# Shaping a minibinder for an ASCH domain

Let's begin with a tryptophan, whose broad ring offers both a surface to lie against and a hydrogen-bond donor. It sits in the site we are addressing on our target, an ASCH domain-containing protein.

Target sequence: MKTLSIRQPWAWLIIHGGKDIENRTWLTKFRGRLLVHASKGMTKQEYAFAAEFAQSIGVTVPPAAELLRGGVIGEVEVVDSVEQHCSPWYMAGCKAIVLRDPRPLPFFSINGRLGLFDCPYPMTPNKETPTQ

Starting binder, 91 residues: QSYEERFVRKVLNFFSDIFNIKPSESLLQKLRKALEESKGDGEKVSKRVLSIFRKEASKRKGTSPDEIEDLFSQAIQYVNFRYRKLLRLLR

This is the structural model for those sequences.
């Protein structure tokens, strides 16, 4: 299943925070369900920036220690890929992948890859796998 | 410190952090010049700042152009967010 690695807390914001676009420097022709992989790396300054930005539009991110990293945390529908967008999550100078219908999934630990990649996500999740 | 100096130092710290670059006085001077030469044009600020760090990140051993490009969307977001705040403070 197609997967995109997204750094935290941005991955959490897509699944739980109402973030309806992903900012990238590239366009994609891919459409359909996409696994959201939370990247393993997150610096203190990355967390602080994302928390400040989300707060400026009324969304509170969880503490950094509570964010799952290095695996799949959910799925979302890719419905478009555009040069610009009116979402409050969109930043001028980026292209936007337009997202709908986020769903949390049980955490599945896997290494991320650049761009869109295939993940063998287990359709029968482990009962002790966390979601977040 | 002036509002402009705070901006360039925040940008240096953030980009050095996400691109794993050692901050330096030389990079800080390049950022000051990029801000000054952009004359209030936010797209020029973003393009010039990103150009500086794209060049610096490419000098690191084992850093691929594709890794650098994956981080650039967050870099663009950071610069635009901070520059809009700078412009409000200067009004």
């Amino acid at each position: 299943m197609k997967t995109l690695s997204i750094r935290q807390p941005w991955a959490w914001l897509i699944i739980h925070g109402g973030k309806d676009i992903e900012n990238r420097t590239w366009l994609t022709k891919f459409r359909g369900r996409l696994l959201v992989h939370a990247s393993k790396g997150m610096t203190k300054q990355e967390y602080a920036f994302a928390a400040e930005f989300a707060q400026s539009i009324g969304v509170t991110v969880p503490p950094a220690a509570e964010l799952l990293r290095g695996g799949v945390i959910g799925e979302v529908e890719v419905v478009d890929s555009v040069e610009q967008h009116c979402s409050p999550w969109y930043m001028a100078g980026c292209k936007a992948i337009v997202l709908r219908d986020p769903r949390p999934l049980p955490f599945f630990s896997i290494n991320g890859r650049l761009g869109l990649f295939d993940c063998p996500y287990p359709m029968t999740p482990n009962k002790e796998t966390p979601t977040q | 410190q002036s509002y402009e100096e705070r901006f360039v130092r925040k940008v240096l710290n953030f980009f050095s952090d996400i691109f794993n670059i050692k901050p330096s006085e030389s990079l800080l001077q390049k950022l000051r010049k990029a801000l000054e030469e952009s004359k209030g044009d936010g797209e020029k600020v973003s393009k010039r700042v990103l150009s500086i760090f794209r060049k610096e990140a490419s000098k690191r051993k084992g850093t691929s152009p594709d890794e650098i490009e994956d981080l650039f969307s967050q870099a663009i977001q950071y610069v635009n967010f901070r520059y809009r705040k700078l412009l409000r403070l200067l009004r």

The binder approaches with its first and fourth helices, and that tryptophan is the target's W10. Every structure here, and every verdict on binding, is computed rather than measured. Each variant is built on, and compared with, the best design so far, which we call the reference.

## 1. Positions 78 and 85

We start on binder helix 4. Y to L at position 78, with K to M at position 85, is predicted to be severely detrimental to binding. The tyrosine lay against target F49, and the lysine formed a salt bridge with target E52. The variant has no reliable bound arrangement, and we cannot apportion the blame.

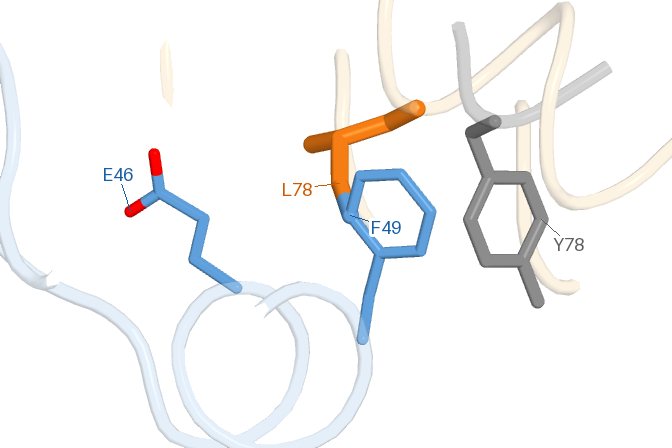
Y to L at position 78 near target E46 and F49, with the old side chain gray, the new one orange and target residues blue. Only one of the repeated predictions is pictured each time, with dashes for its possible hydrogen bonds; the text counts only contacts that most of the models share.

## 2. Position 17

Against the reference, D to L at position 17 loses on predicted affinity. This helix 1 aspartate touched target T43 and Q45, hydrogen-bonding to the threonine. Leucine cannot make that bond and keeps only Q45. Binder Q74 also loses its bond to target W10, so the cost may be partly indirect.

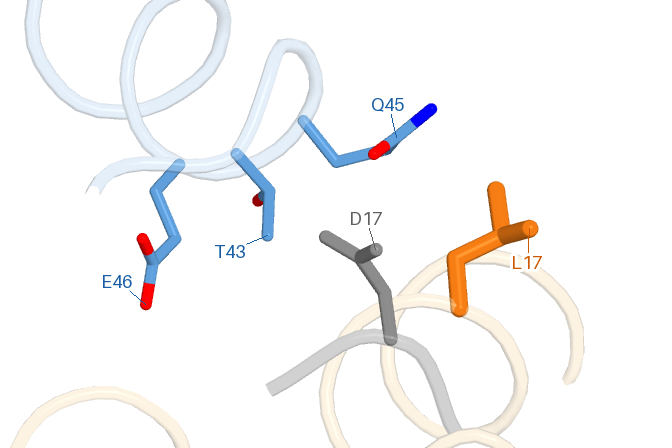
D to L at position 17 near target T43, Q45 and E46.

## 3. Position 18

Next door, I to H at position 18 produces a large loss in computed binding. Histidine keeps isoleucine's contact with target E46 and even adds a hydrogen bond. But binder F14 leaves target Q45 and F49, and binder D17 loses its bond to T43. The ring probably unsettles helix 1.

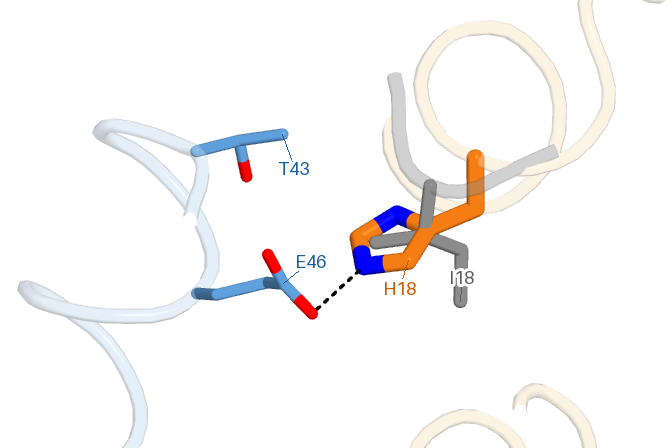
I to H at position 18 near target T43 and E46.

## 4. Positions 74 and 78

Relative to the reference, Q to A at position 74 with Y to L at position 78 is predicted to bind far worse. Alanine cannot supply the glutamine's hydrogen bonds to target W10 and E46, and leucine removes the ring beside target F49. No dependable complex emerges, and neither mutation is isolated.

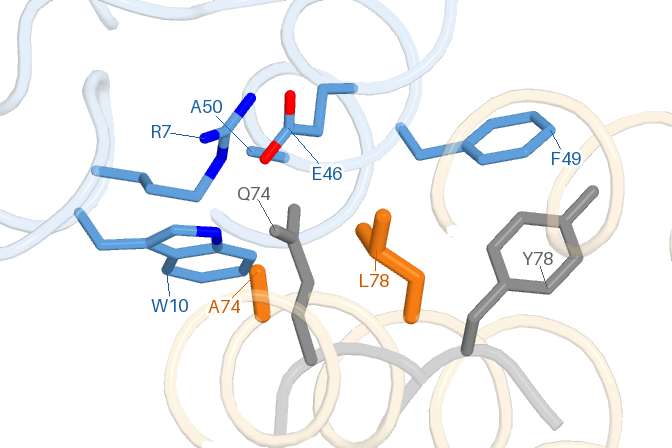
Q to A at position 74 and Y to L at position 78 near target R7, W10, E46, F49 and A50.

## 5. Position 82

Predicted affinity after R to Q at position 82 stands about level with the reference. The arginine's salt bridge to target E52 disappears, and glutamine finds no lasting partner. Perhaps binder K85, which pairs with the same glutamate, is enough. We keep the arginine.

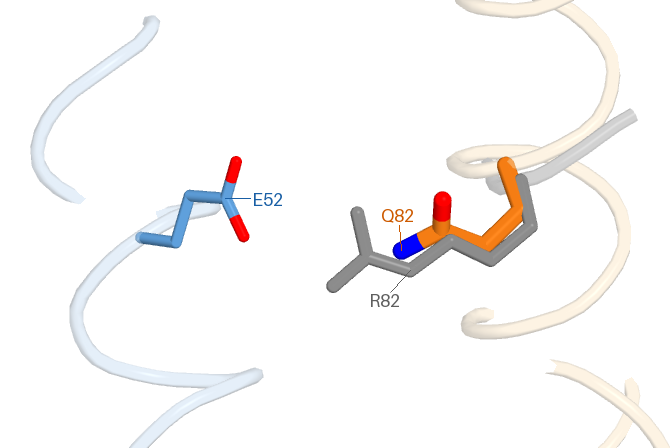
R to Q at position 82 near target E52.

## 6. Position 74

Applied to this binder, Q to D at position 74 is predicted to be strongly detrimental. Aspartate still bonds to target W10 and gains a salt bridge with target R7. However, glutamine's amide could donate a hydrogen bond to target E46, whereas aspartate brings a like charge close to it. That repulsion plausibly outweighs the new bridge.

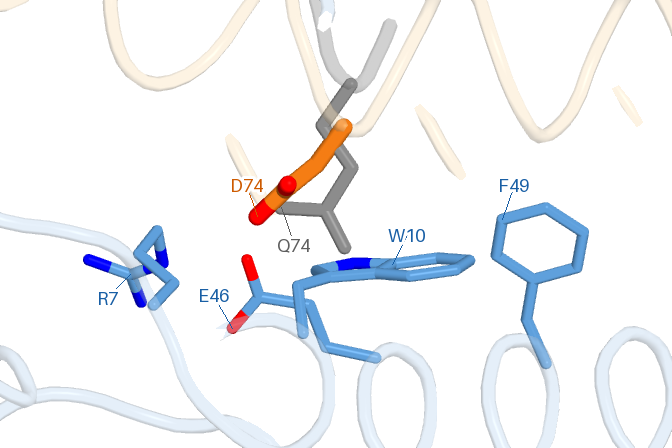
Q to D at position 74 near target R7, W10, E46 and F49.

## 7. Positions 14 and 78

F to I at position 14 with Y to I at position 78 loses heavily on computed affinity. Both rings rested on target F49. Binder I78 still reaches it, but I14 touches only target Q45, and binder Q74 drops its bond to W10. Either mutation could be responsible.

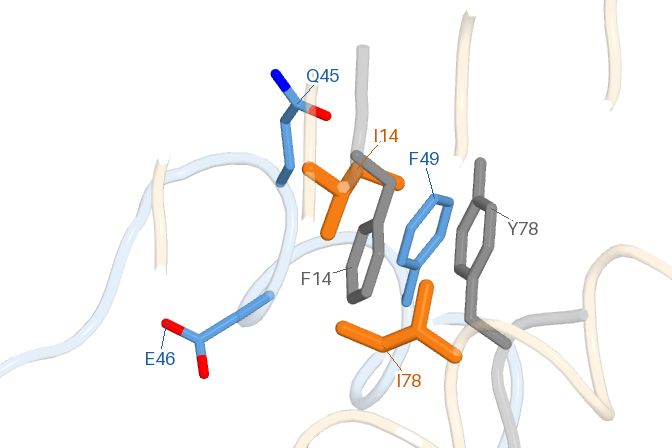
F to I at position 14 and Y to I at position 78 near target Q45, E46 and F49.

## 8. Position 77

Introduced into the reference, Q to M at position 77 produces a large gain in predicted binding. Glutamine hydrogen-bonded to target N23 while lying against the nonpolar F49 and M91. Methionine gives up the bond, still touches those residues and reaches W10 too. Binder N80 and F81 also settle against target M91.

Why might this help? These surroundings are largely greasy, and a flexible, nonpolar side chain can fill them without burying an amide. This variant becomes the reference.

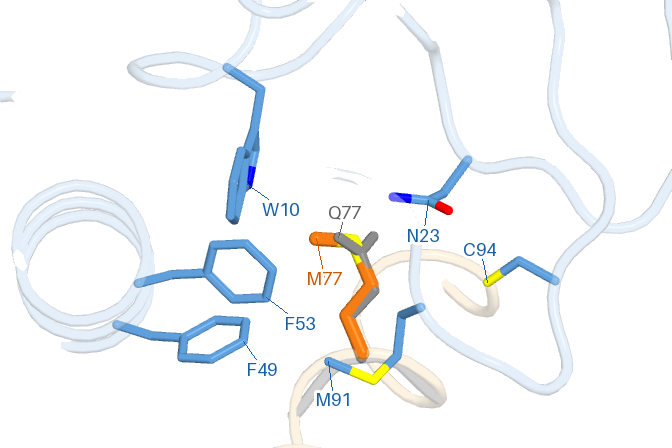
Q to M at position 77 near target W10, N23, F49, F53, M91 and C94.

## 9. Position 78

Relative to that reference, Y to M at position 78 is expected to bind much worse. Methionine touches target F49 just as tyrosine did, while binder F81 trades target M91 for S56. These contacts do not explain so large a drop.

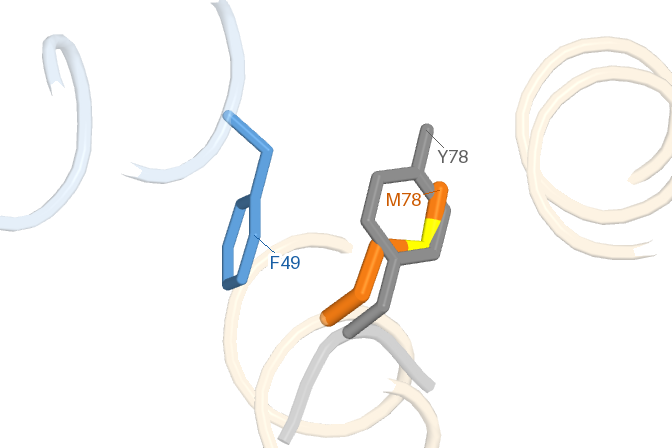
Y to M at position 78 near target F49.

## 10. Positions 14 and 73

Computed affinity after F to L at position 14 and S to E at position 73 stands far below the reference. Leucine loses target F49. Glutamate exchanges serine's hydrogen bond to the backbone of target N23 for one to T25. Binder D17 and Q74 also lose their bonds to T43 and W10, and we cannot separate the causes.

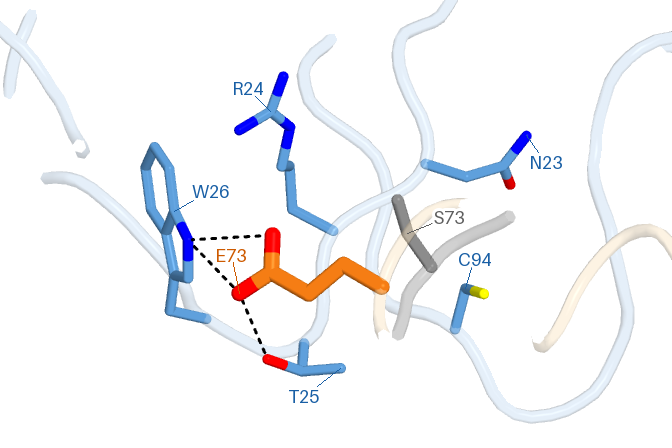
S to E at position 73 near target N23, R24, T25, W26 and C94.

## 11. Position 13

N to Q at position 13, on helix 1, is predicted to be neutral for binding. Asparagine only grazed target Q45, and the longer glutamine rests against it. Such a peripheral contact seems to add little, so asparagine stays.

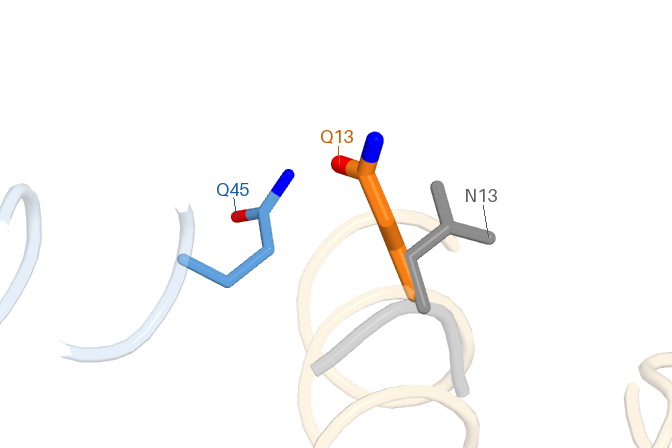
N to Q at position 13 near target Q45.

## 12. Positions 14 and 84

Against the reference, F to W at position 14 with R to F at position 84 loses by a wide margin on predicted affinity. Tryptophan, though aromatic, keeps target Q45 and misses F49. The new phenylalanine loses the contact that arginine had with target M91. Once more, binder Q74's bond to W10 goes.

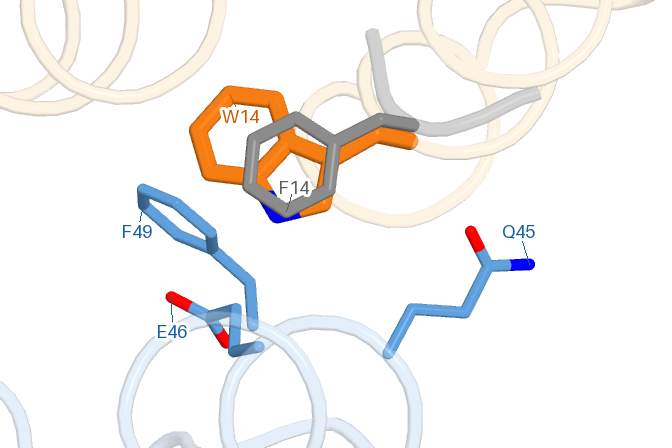
F to W at position 14 near target Q45, E46 and F49.

## 13. Position 84

R to V at position 84 produces no net change in computed binding, and the reference stands. Valine also loses target M91, so that contact looks dispensable. This casts suspicion on the tryptophan in the previous variant, although phenylalanine at 84 could carry its own cost.

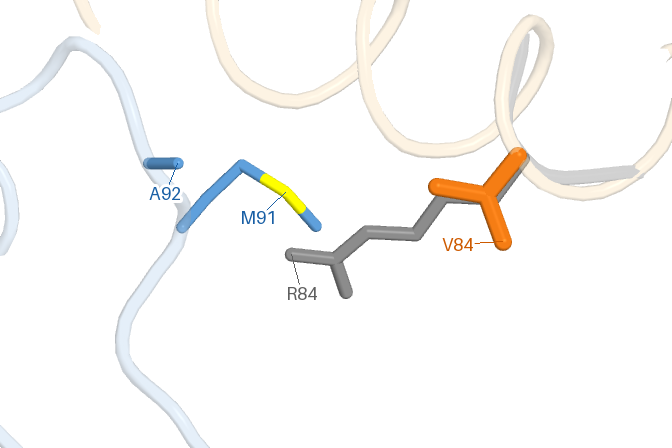
R to V at position 84 near target M91 and A92.

## 14. Positions 18 and 78

Relative to the reference, I to L at position 18 with Y to N at position 78 is predicted to bind better. Leucine keeps the contact with target E46, and asparagine the one with F49. Binder F81 adds target S56 while retaining M91. This comparison cannot divide the credit, and we carry both mutations forward.

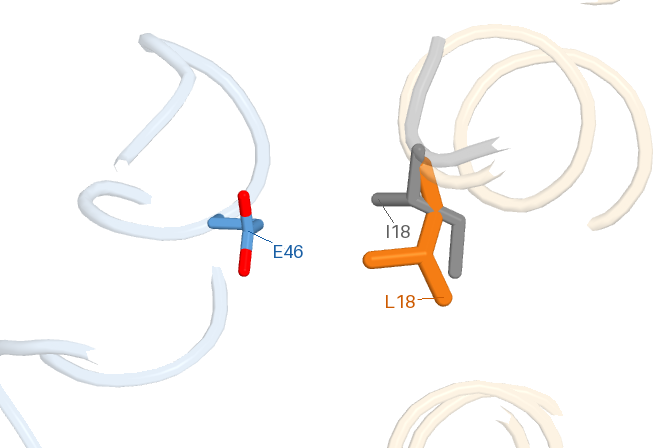
I to L at position 18 near target E46.

## 15. Position 78

Predicted affinity after N to Y at position 78 stands below the new reference. Since binder L18 remains, this reversal shows that asparagine contributes in this background. Both side chains touch target F49, but with tyrosine, binder F81 loses S56. That contact also appeared with the poorly performing methionine at 78, so it cannot be the whole explanation.

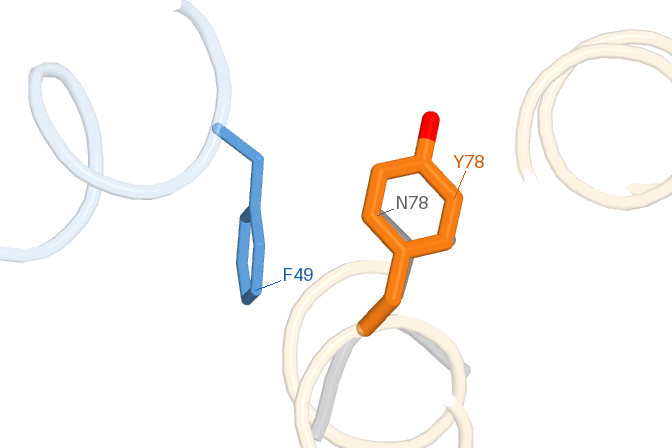
N to Y at position 78 near target F49.

## 16. Position 70

Applied to this binder, D to L at position 70 is predicted to be detrimental. In the reference, this helix 4 aspartate touches target L114 and forms a salt bridge with R24. Leucine keeps only L114, and binder N80 slips off target M91. The charge pair seems worth more than a greasier contact.

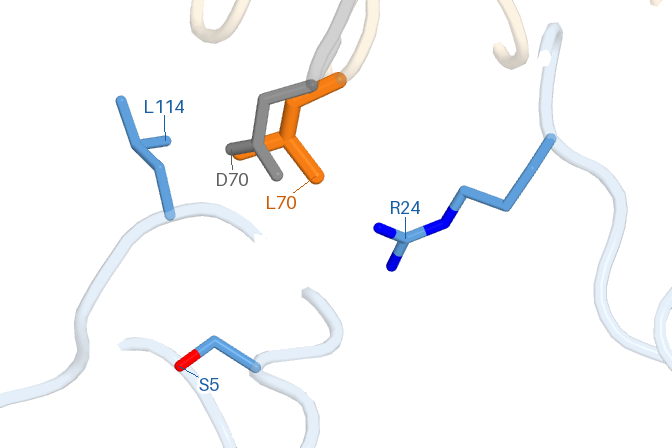
D to L at position 70 near target S5, R24 and L114.

## What this target wants

The best design is variant 14, predicted to bind far better than the start, with a confidently modelled interface. It carries I to L at position 18, Q to M at position 77 and Y to N at position 78.

Final binder: QSYEERFVRKVLNFFSDLFNIKPSESLLQKLRKALEESKGDGEKVSKRVLSIFRKEASKRKGTSPDEIEDLFSQAIMNVNFRYRKLLRLLR

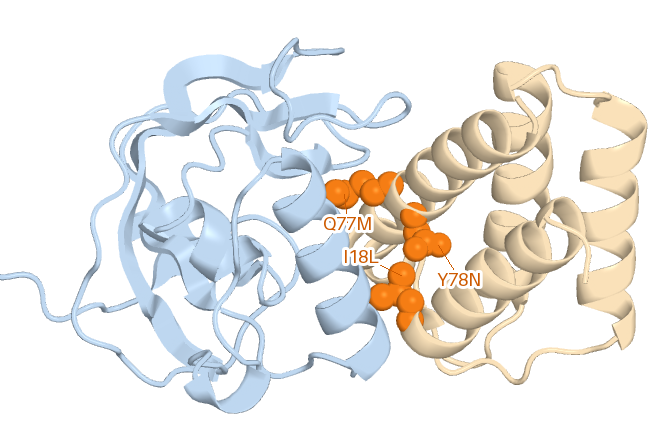
The final complex, with the target pale blue, the binder pale orange and side chains that differ from the start as orange spheres.

The predictions favor a nonpolar center: methionine at binder position 77 against target W10, F49 and M91, with binder F81 alongside. At 78 they prefer asparagine to tyrosine and disfavor methionine, so greasiness does not help everywhere. On helix 1 they favor leucine or isoleucine at 18, and apparently phenylalanine at 14, whose replacements all lost target F49 but were never tested alone.

Around that center, they favor matched polar groups: a neutral amide at binder 74 bridging target W10 and E46, and aspartates at 17 and 70 for target T43 and R24. Binder positions 13, 82 and 84 tolerate the single mutations tried. The models warn against placing negative charge beside target E46, making either aspartate a leucine, or gaining a hydrogen bond at 18 at the expense of its neighbors' contacts.